The binder covers a long, tryptophan-rich β-strand of a DUF922 domain-containing protein from Pseudomonas, along with parts of the helices and loops beside it. It is a 63-residue minibinder whose C-terminal strand pairs with the target's strand through backbone hydrogen bonds. All structures and binding outcomes here come from computation, and none has been tested by experiment.

Target sequence: MKRLTWLCLFCSTALQAQVNEQLEHSYYDVDASAHALLYPALDQASPIRHDGKVFHGYTDWRVDWRFWWWEEPDGRCRITRTETTLHASIILPRLLAASPAHQQHFAAYISALQQHENGHYQIAQAAARAIDQRLQLTAEQSSCQRLQERANQQANTVRQQHVEQEQRYDRDTEYGKTQGAWLRH

Starting binder: MSRRRIRVPRPPEEEPVEVDEDGDEELTQETPDELIVEIDDDGTVRIEGDQIMTFRSRRRSRP

This is the structural model for those sequences.
């Protein structure tokens, strides 16, 4: 008794998310030669300021999502192409002048801080890829106004979920402290 | 069978600029200024357009 195996080709045409991703690193120089502790040297050197506070690491990301639509004579409207672009920037300290003890402590610290900031980048990558996939899955609508509203609503839902994930990531890692990004101050 | 493609300027439209300039998050919309009109040999008309959304997030660490 031979079973006829039906290869149901689910020809979902593989709408691969094609996300253009670019990550840049920038560094600020830290002179710790006149400091007993690294933390005050970072506070002095850092250009990262917000609400009267000084910060030592920074991640900035921007996602652009673009879609093209096609309108039929009866008003039906569908997405025909998507293009999603992620640009991200990470700012980190770089030690210039320091004692051997400072150099050793900084090496462990910077490795952990970079891990933390890269975690934000990984969330942004997931967001950009999920947005592009969601746009490609947006069903045909009865008008292009409805299509644009639906597509943007779907993309914004994904975006908001990943922003909330970033907030949880910072809370759960204590902004990198639990990952080893901590200096005595 | 060839298709004719004609660029047509979009009418002026109100684009909401939703910018929280003091926040860590910013969402904006851009609408390109042209549509493409395709006319088939049988006179059928189809229209192609596009739009762009931009979101930016800023995160800071002081461990």
């Amino acid at each position: 008794m031979k079973r006829l195996t039906w290869l149901c080709l689910f020809c979902s045409t593989a709408l691969q998310a094609q996300v253009n991703e670019q990550l840049e690193h920038s560094y600020y120089d830290v002179d710790a030669s006149a400091h007993a502790l690294l933390y005050p040297a970072l506070d002095q050197a850092s250009p990262i300021r917000h609400d009267g506070k000084v910060f030592h690491g920074y991640t900035d990301w921007r996602v652009d999502w673009r879609f093209w639509w096609w309108e039929e004579p009866d008003g039906r409207c569908r997405i025909t192409r998507t293009e999603t672009t992620l640009h991200a920037s990470i700012i980190l300290p770089r030690l210039l002048a320091a004692s051997p003890a400072h150099q050793q402590h900084f090496a462990a610290y910077i490795s952990a801080l970079q891990q933390h900031e890269n975690g934000h980048y990984q969330i942004a990558q997931a967001a950009a890829r999920a947005i592009d996939q969601r746009l490609q899955l947006t069903a045909e609508q009865s008008s292009c106004q409805r299509l644009q509203e639906r597509a943007n609503q779907q993309a914004n839902t994904v975006r908001q979920q990943h922003v909330e994930q970033e907030q949880r990531y910072d809370r759960d890692t204590e902004y990198g402290k639990t990952q080893g990004a901590w200096l005595r101050h | 069978m060839s298709r004719r493609r004609i660029r047509v300027p979009r009418p002026p439209e109100e684009e909401p600029v939703e910018v929280d300039e003091d926040g860590d998050e910013e969402l904006t919309q851009e609408t390109p200024d042209e549509l493409i009109v395709e006319i088939d040999d049988d006179g059928t008309v189809r229209i192609e357009g596009d739009q762009i959304m931009t979101f930016r997030s800023r995160r800071r660490s002081r461990p």

Each variant is compared with the parent sequence, the best design up to that point, and all replacements are in the binder.

The first variant is P16V+D22N. Binder Pro16 has no stable contact with the target, and Asp22, in a loop, only grazes target His50. Predicted binding is improved, and both replacements enter the parent sequence. Val16 and Asn22 make no new contacts, although binder Arg60 gains a hydrogen bond to target His50. The contacts do not show which replacement matters.

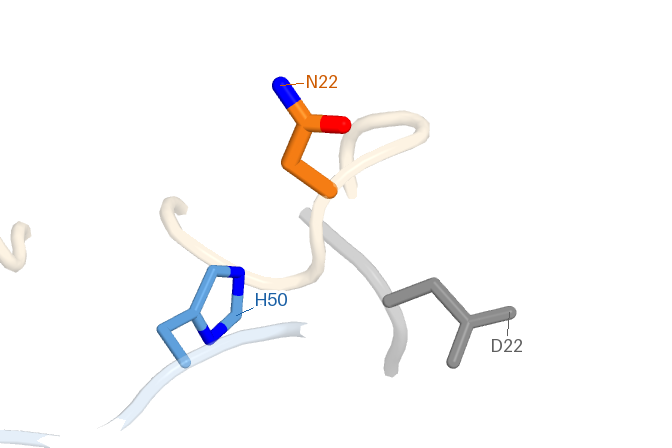
D22N near target His50, with the old binder laid onto the new pose; in close-ups the old side chain is gray, the new one orange and target residues blue. Here and below, any dashes link polar atoms that lie close in one sampled model; the text goes by what most predictions agree on, which may be fewer bonds.

E25D+R59N changes Glu25, which brushes target Val163 and Gln167, and Arg59, which lies against target His120 and Glu166 and forms a salt bridge with the latter. The variant comes out behind in the prediction. Binder Asp25 still skims Val163, while Asn59 keeps the backbone pairing and His120 contact but offers Glu166 only a hydrogen bond. Losing a positive charge beside that carboxylate is a plausible cost, though Asp25 may contribute.

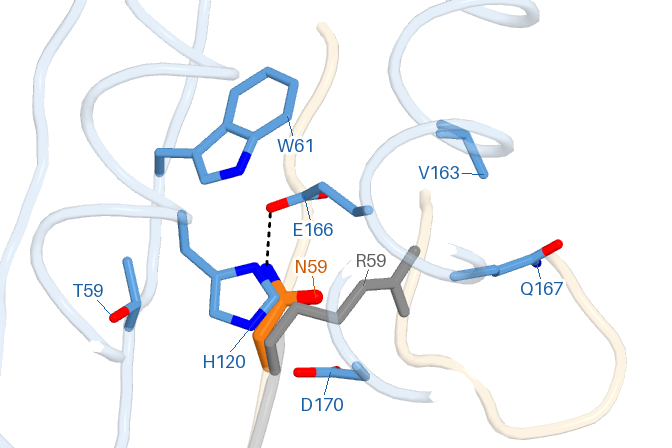
R59N with target Thr59, His120, Glu166 and Asp170 among the surrounding residues.

L27W enlarges a leucine that rests on target Trp65 and Arg159. Predicted binding is unchanged, so the leucine stays. The tryptophan keeps both contacts and reaches target Ala155, but binder Thr54 and Phe55 lose some packing on the target strand. There seems to be room for a large ring, with no net reward.

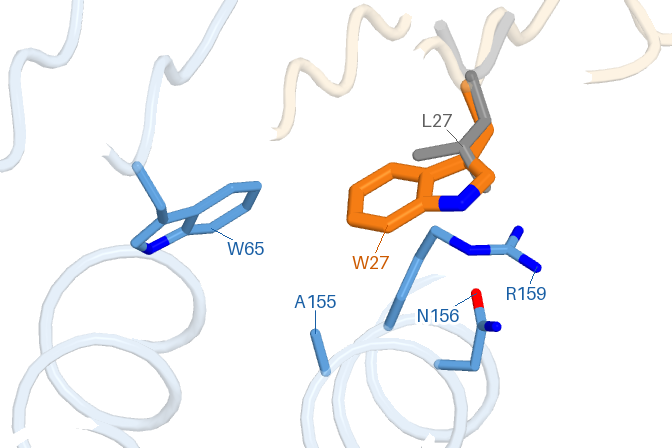
L27W beside target Trp65, Ala155, Asn156 and Arg159.

In L35Y+R59I, the outgoing leucine sits against target Trp69, and the arginine is again the partner of target His120 and Glu166. The pair is predicted to be harmful. Binder Tyr35 finds no lasting contact, and Ile59 keeps the backbone pairing and His120 but loses Glu166. Binder Ser57 also loses its hydrogen bond to that glutamate. Either the lost hydrophobic contact or the unpartnered charge could be responsible.

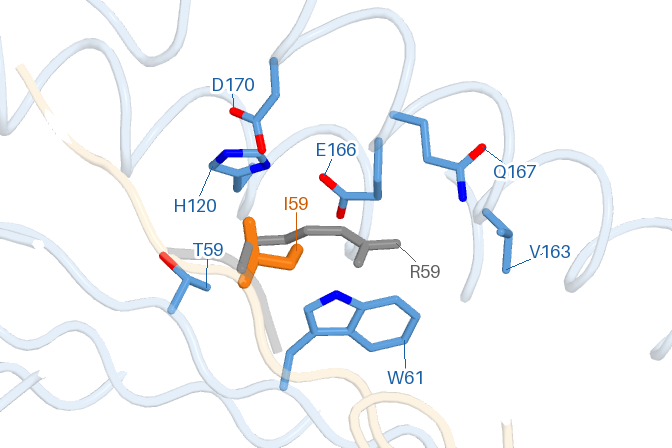
R59I with target Thr59, Trp61, His120 and Glu166 among its neighbors.

R56Y removes an arginine that forms a salt bridge with target Asp60 and lies along target Arg62. The replacement is predicted to be harmless but is not adopted. Tyrosine keeps the Arg62 contact without the salt bridge, suggesting that this charge pair is dispensable when a ring can cover the neighboring arginine.

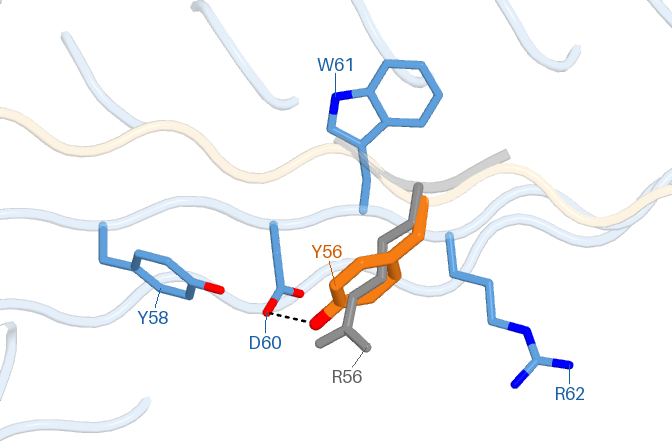
R56Y among target Tyr58, Asp60, Trp61 and Arg62.

E48V+I52Y+S57G alters the pairing strand. Glu48 lightly touches target Trp68, Trp69 and Trp70, Ile52 leans on target Arg66, and Ser57 contacts target Trp61 and hydrogen-bonds to target Glu166. Predicted binding is sharply reduced. Binder Val48 grazes only Trp69, Tyr52 adds hydrogen bonds to target Arg62 and Asp64, and Gly57 retains only its backbone pairing. Binder Arg56 loses its salt bridge and sits near the like charge of Arg62, while Met53 slips off target Asn152. Glycine may loosen the strand, but its share of the loss cannot be separated out.

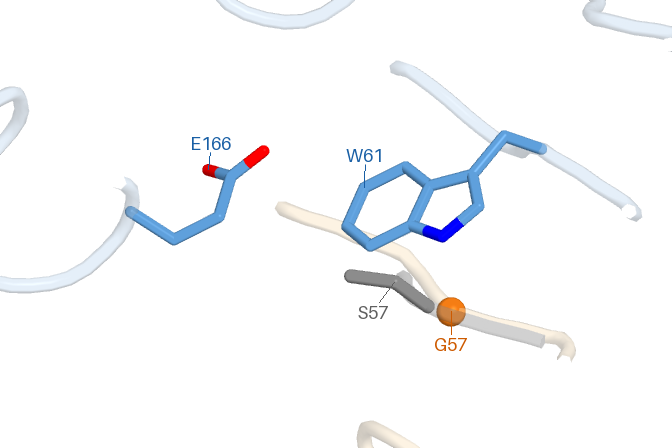
S57G next to target Trp61 and Glu166.

E25F+P63I replaces the glutamate at the fringe of target Val163 and Gln167, along with the terminal proline, which rests on target Lys177 and Ala181. This variant is inferior by the score. Binder Phe25 makes no persistent contact, while Ile63 reaches target His56, Tyr109, Ala181, Trp182 and Leu183. Binder Arg59 trades target Glu166 for Asp170, and binder Arg62 comes close to target Lys53. The new hydrophobic contacts may come at the price of a less favorable arrangement of the charged tail.

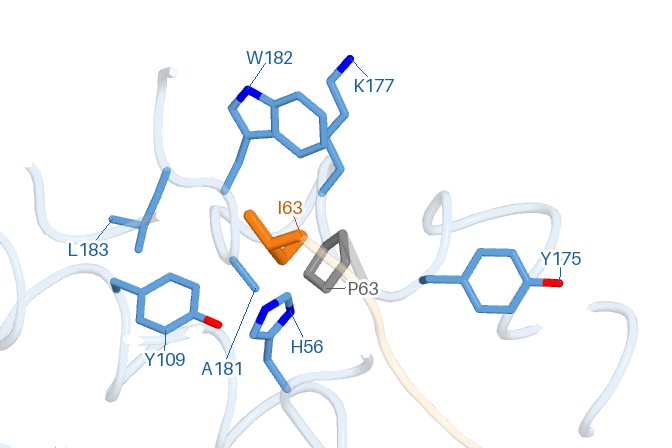
P63I with target His56, Tyr109, Lys177, Ala181 and Trp182 among the residues drawn.

L35N changes only the leucine lying against target Trp69. Predicted binding is reduced. Asparagine, like tyrosine earlier, fails to hold that contact, so the indole probably favors an aliphatic partner of about leucine's size.

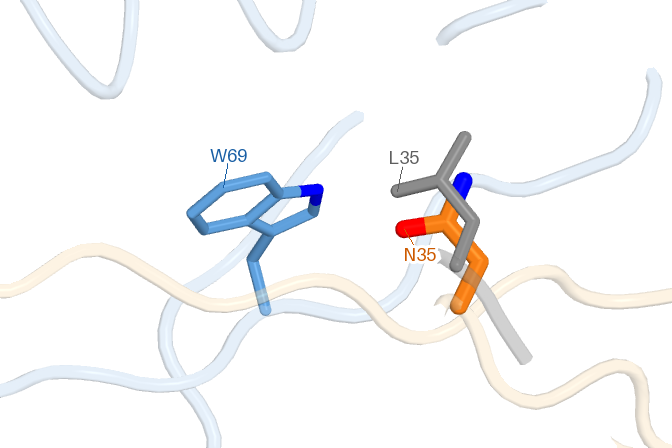
L35N beside target Trp69.

M53F replaces a methionine that pairs with the backbone of target Trp65 and nestles against both that residue and target Asn152. The prediction puts it level with the parent sequence, which is retained. Phenylalanine preserves all these contacts, so a flat ring appears able to stand in for the flexible chain.

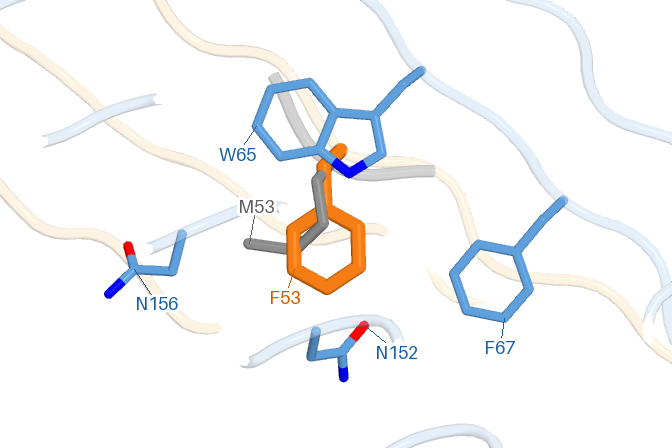
M53F among target Trp65, Phe67, Asn152 and Asn156.

D50V removes an aspartate that forms a salt bridge with target Arg66 and lies on target Trp68. It is predicted to be harmful. Valine keeps the Trp68 contact but cannot pair with the arginine, and binder Met53 and Phe55 lose packing on target Asn152 and Val163's strand neighbor across the interface, Val63. Although valine generally suits β-strands, the negative charge seems to be worth more here.

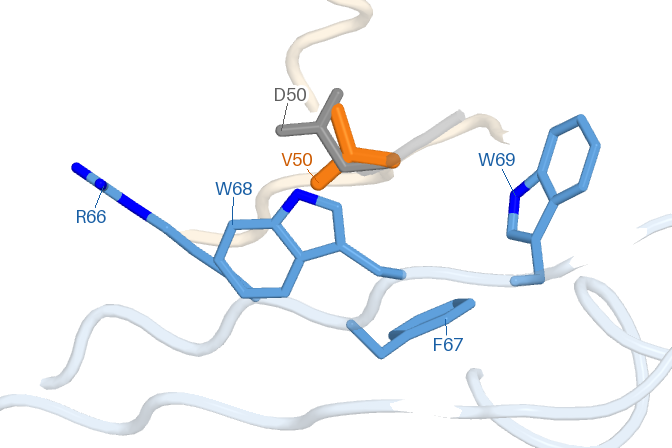
D50V with target Arg66, Phe67, Trp68 and Trp69.

Q29F changes a glutamine with no consistent target contact. The variant comes out ahead in the prediction and becomes the parent sequence. The phenylalanine only skims target Gln148 and Asn152. It may shield the edge of the interface or steady the binder's own sheet, but such light contact does not establish a cause.

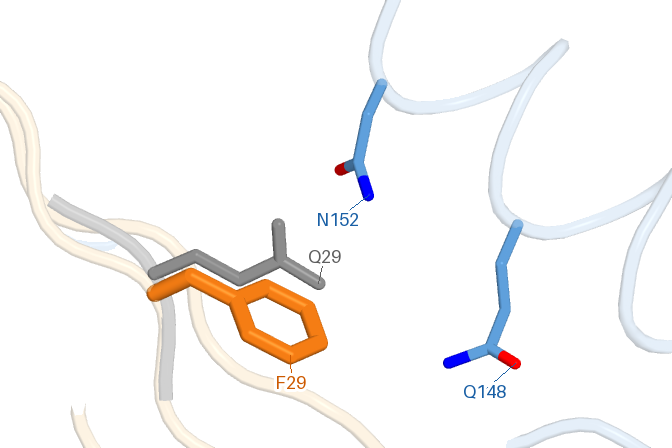
Q29F near target Gln148 and Asn152.

P11E replaces a loop proline that makes no regular contact with the target. Predicted binding is unchanged, and the proline remains. The glutamate also finds no partner, consistent with a position outside the interface.

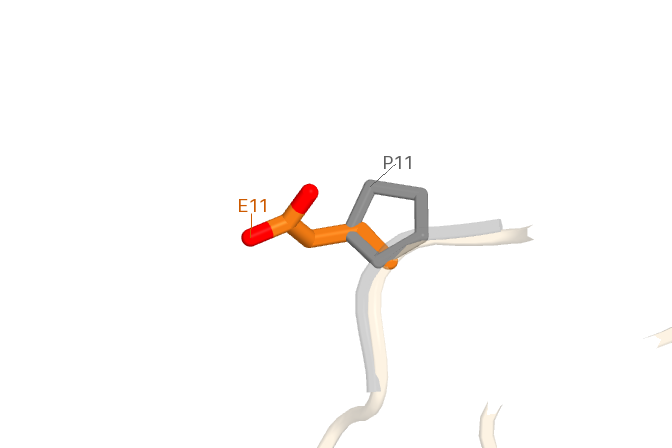
P11E, with no target residue close enough to be drawn.

E14K+E15R+T44S reverses the charges of two glutamates that have no stable target contact and trims a threonine resting on target Pro73. The variant is superior by the score, and all three replacements join the parent sequence. Binder Lys14 and Arg15 remain out of contact, and Ser44 only brushes Pro73, which binder Arg46 now lies against. That repacking or the altered overall charge could help; neither is tested alone.

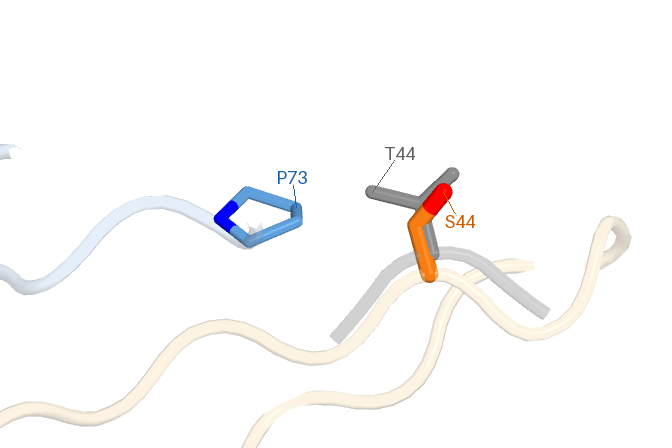
T44S beside target Pro73.

Q51S+I52E+S57R returns to the pairing strand. Gln51 lies on target Phe67 and hydrogen-bonds to target Asn152, Ile52 contacts target Arg66, and Ser57 meets target Trp61 and Glu166. The combination falls behind in the prediction. Binder Ser51 preserves the glutamine's contacts and adds target Gln148, while Glu52 stays on Arg66 but approaches the like charge of target Asp64. Arg57 takes over the Glu166 salt bridge from binder Arg59, which turns to target Glu117. Repulsion at position 52 is one reasonable explanation.

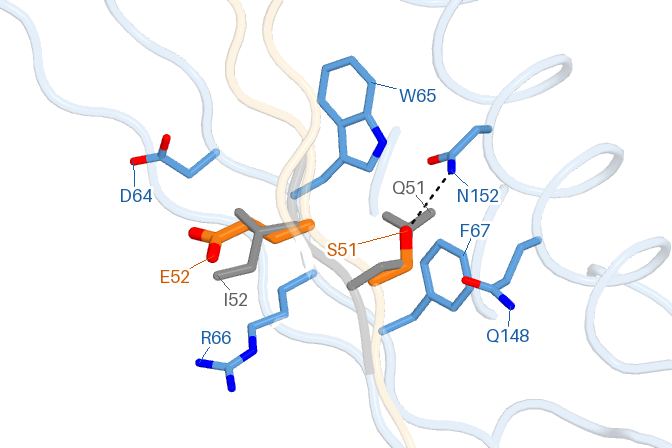
Q51S and I52E with target Asp64, Arg66, Phe67 and Asn152 among the nearby residues.

E18Y+N22D+S57R replaces Glu18, which forms a salt bridge with target Arg159; Asn22, which grazes target His50 and Asp51; and Ser57, the neighbor of target Trp61 and Glu166. Together they are predicted to be harmless, and the parent sequence stands. Binder Tyr18 hydrogen-bonds to Arg159, and Asp22 sits near the like charge of Asp51. Arg57 again claims Glu166, with binder Arg59 moving to target Asp170. The new arginine seems mainly to redistribute salt bridges, although opposing effects could be canceling.

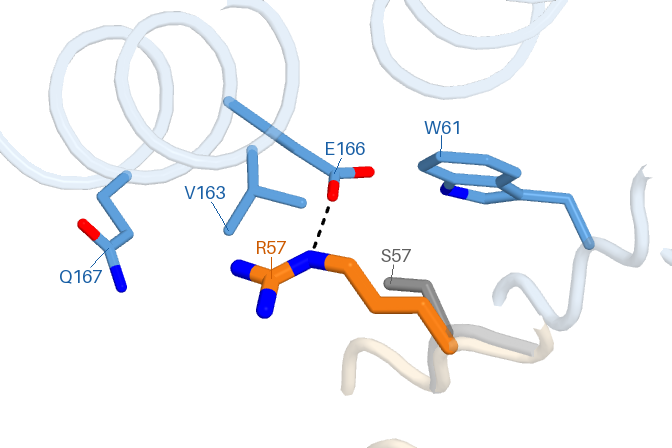
S57R among target Trp61, Val163, Glu166 and Gln167.

M53I revisits the methionine that contacts target Trp65 and Asn152. Predicted binding is greatly reduced. Isoleucine keeps the backbone pairing and the Trp65 contact but no longer reaches Asn152. Since phenylalanine reaches both and is tolerated, hydrophobicity alone appears insufficient, and a shorter, β-branched side chain probably fills this space poorly.

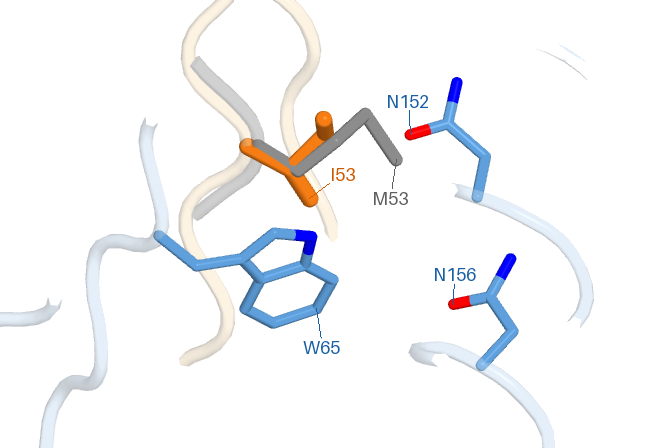
M53I with target Trp65, Asn152 and Asn156.

L27K+Q51L+R58K replaces the leucine on target Trp65, the glutamine that engages target Phe67 and Asn152, and an arginine resting on target Tyr58. The variant is far inferior by the score. Binder Lys27 leaves Trp65 and sits near the positive charge of target Arg159. Leu51 keeps Phe67 and adds target Gln148 but cannot hydrogen-bond to Asn152, while Lys58 still contacts Tyr58. Binder Glu18 and Leu35 also lose their partners. The changes at 27 and 51 are the likelier causes, though neither is isolated.

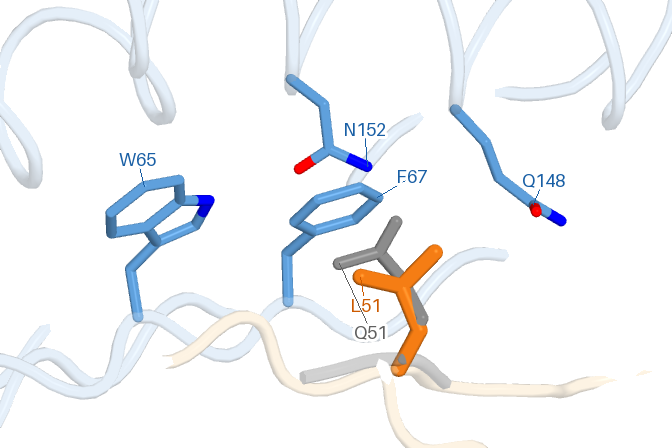
Q51L among target Trp65, Phe67, Gln148 and Asn152.

D50A+S57G+R58K changes the aspartate that meets target Arg66 and Trp68, the serine at target Trp61 and Glu166, and the arginine on target Tyr58. Predicted binding is reduced. Binder Ala50 keeps Trp68 but loses the salt bridge, Gly57 holds only its backbone pairing, and Lys58 contacts Tyr58 and target Asp60. Binder Met53 again parts from target Asn152. The missing charge at 50 echoes D50V, and the glycine may add to the cost.

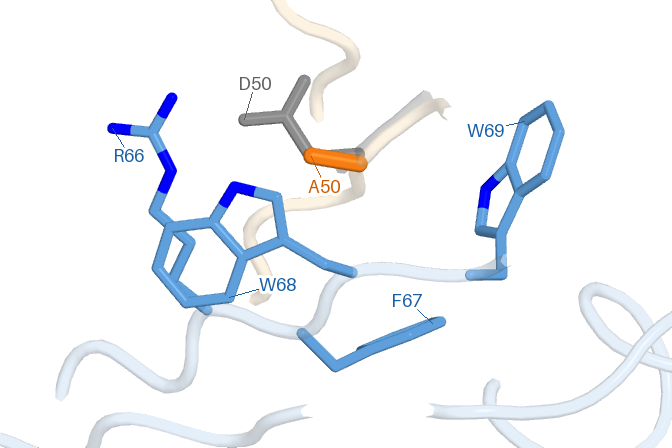
D50A with target Arg66, Phe67, Trp68 and Trp69.

The best design overall carries E14K+E15R+P16V+D22N+Q29F+T44S. It comes out far ahead of the starting binder in the prediction, with a confidently modeled interface. Its replacements all lie at the margins of the interface or outside it, and the contacts explain little of the gain.

Final binder: MSRRRIRVPRPPEKRVVEVDENGDEELTFETPDELIVEIDDDGSVRIEGDQIMTFRSRRRSRP

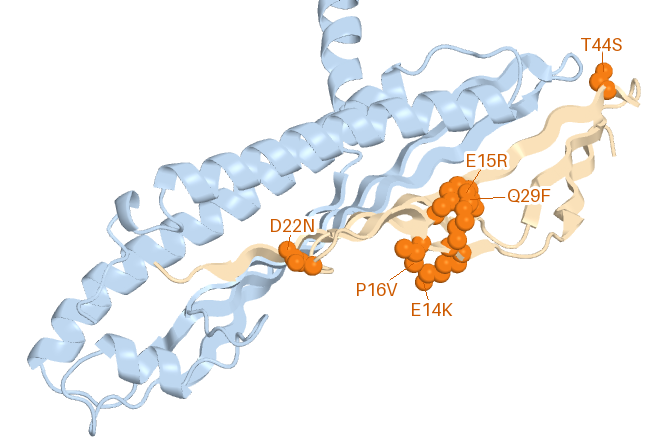
The whole final complex, with the target pale blue, the binder pale orange and side chains that differ from the start shown as orange spheres.

The predictions favor a binder that keeps the long backbone pairing, from binder Ile47 with target Glu71 to binder Ser61 with target His56 and Gly57. The clearest side-chain preferences are methionine or phenylalanine at binder position 53 to span target Trp65 and Asn152, leucine at 35 against target Trp69, and aspartate at 50 opposite target Arg66. Phenylalanine at 29 is also favored, and position 27 accepts leucine or tryptophan on Trp65. Combined variants suggest, less firmly, keeping a hydrogen-bonding side chain at 51 for Asn152 and an arginine within reach of target Glu166. Binder Phe55, Arg60 and Arg62 contact the target broadly but are never varied, whereas position 56 tolerates tyrosine.

The predictions argue against isoleucine at 53, asparagine at 35 and loss of the charge at 50. Glycine at 57, lysine at 27 near target Arg159 and glutamate at 52 near target Asp64 appear only in combinations that fall behind, so they are also worth avoiding. Additional contacts alone do not reliably improve predicted binding; the favored designs leave the central pairing residues intact and vary the periphery.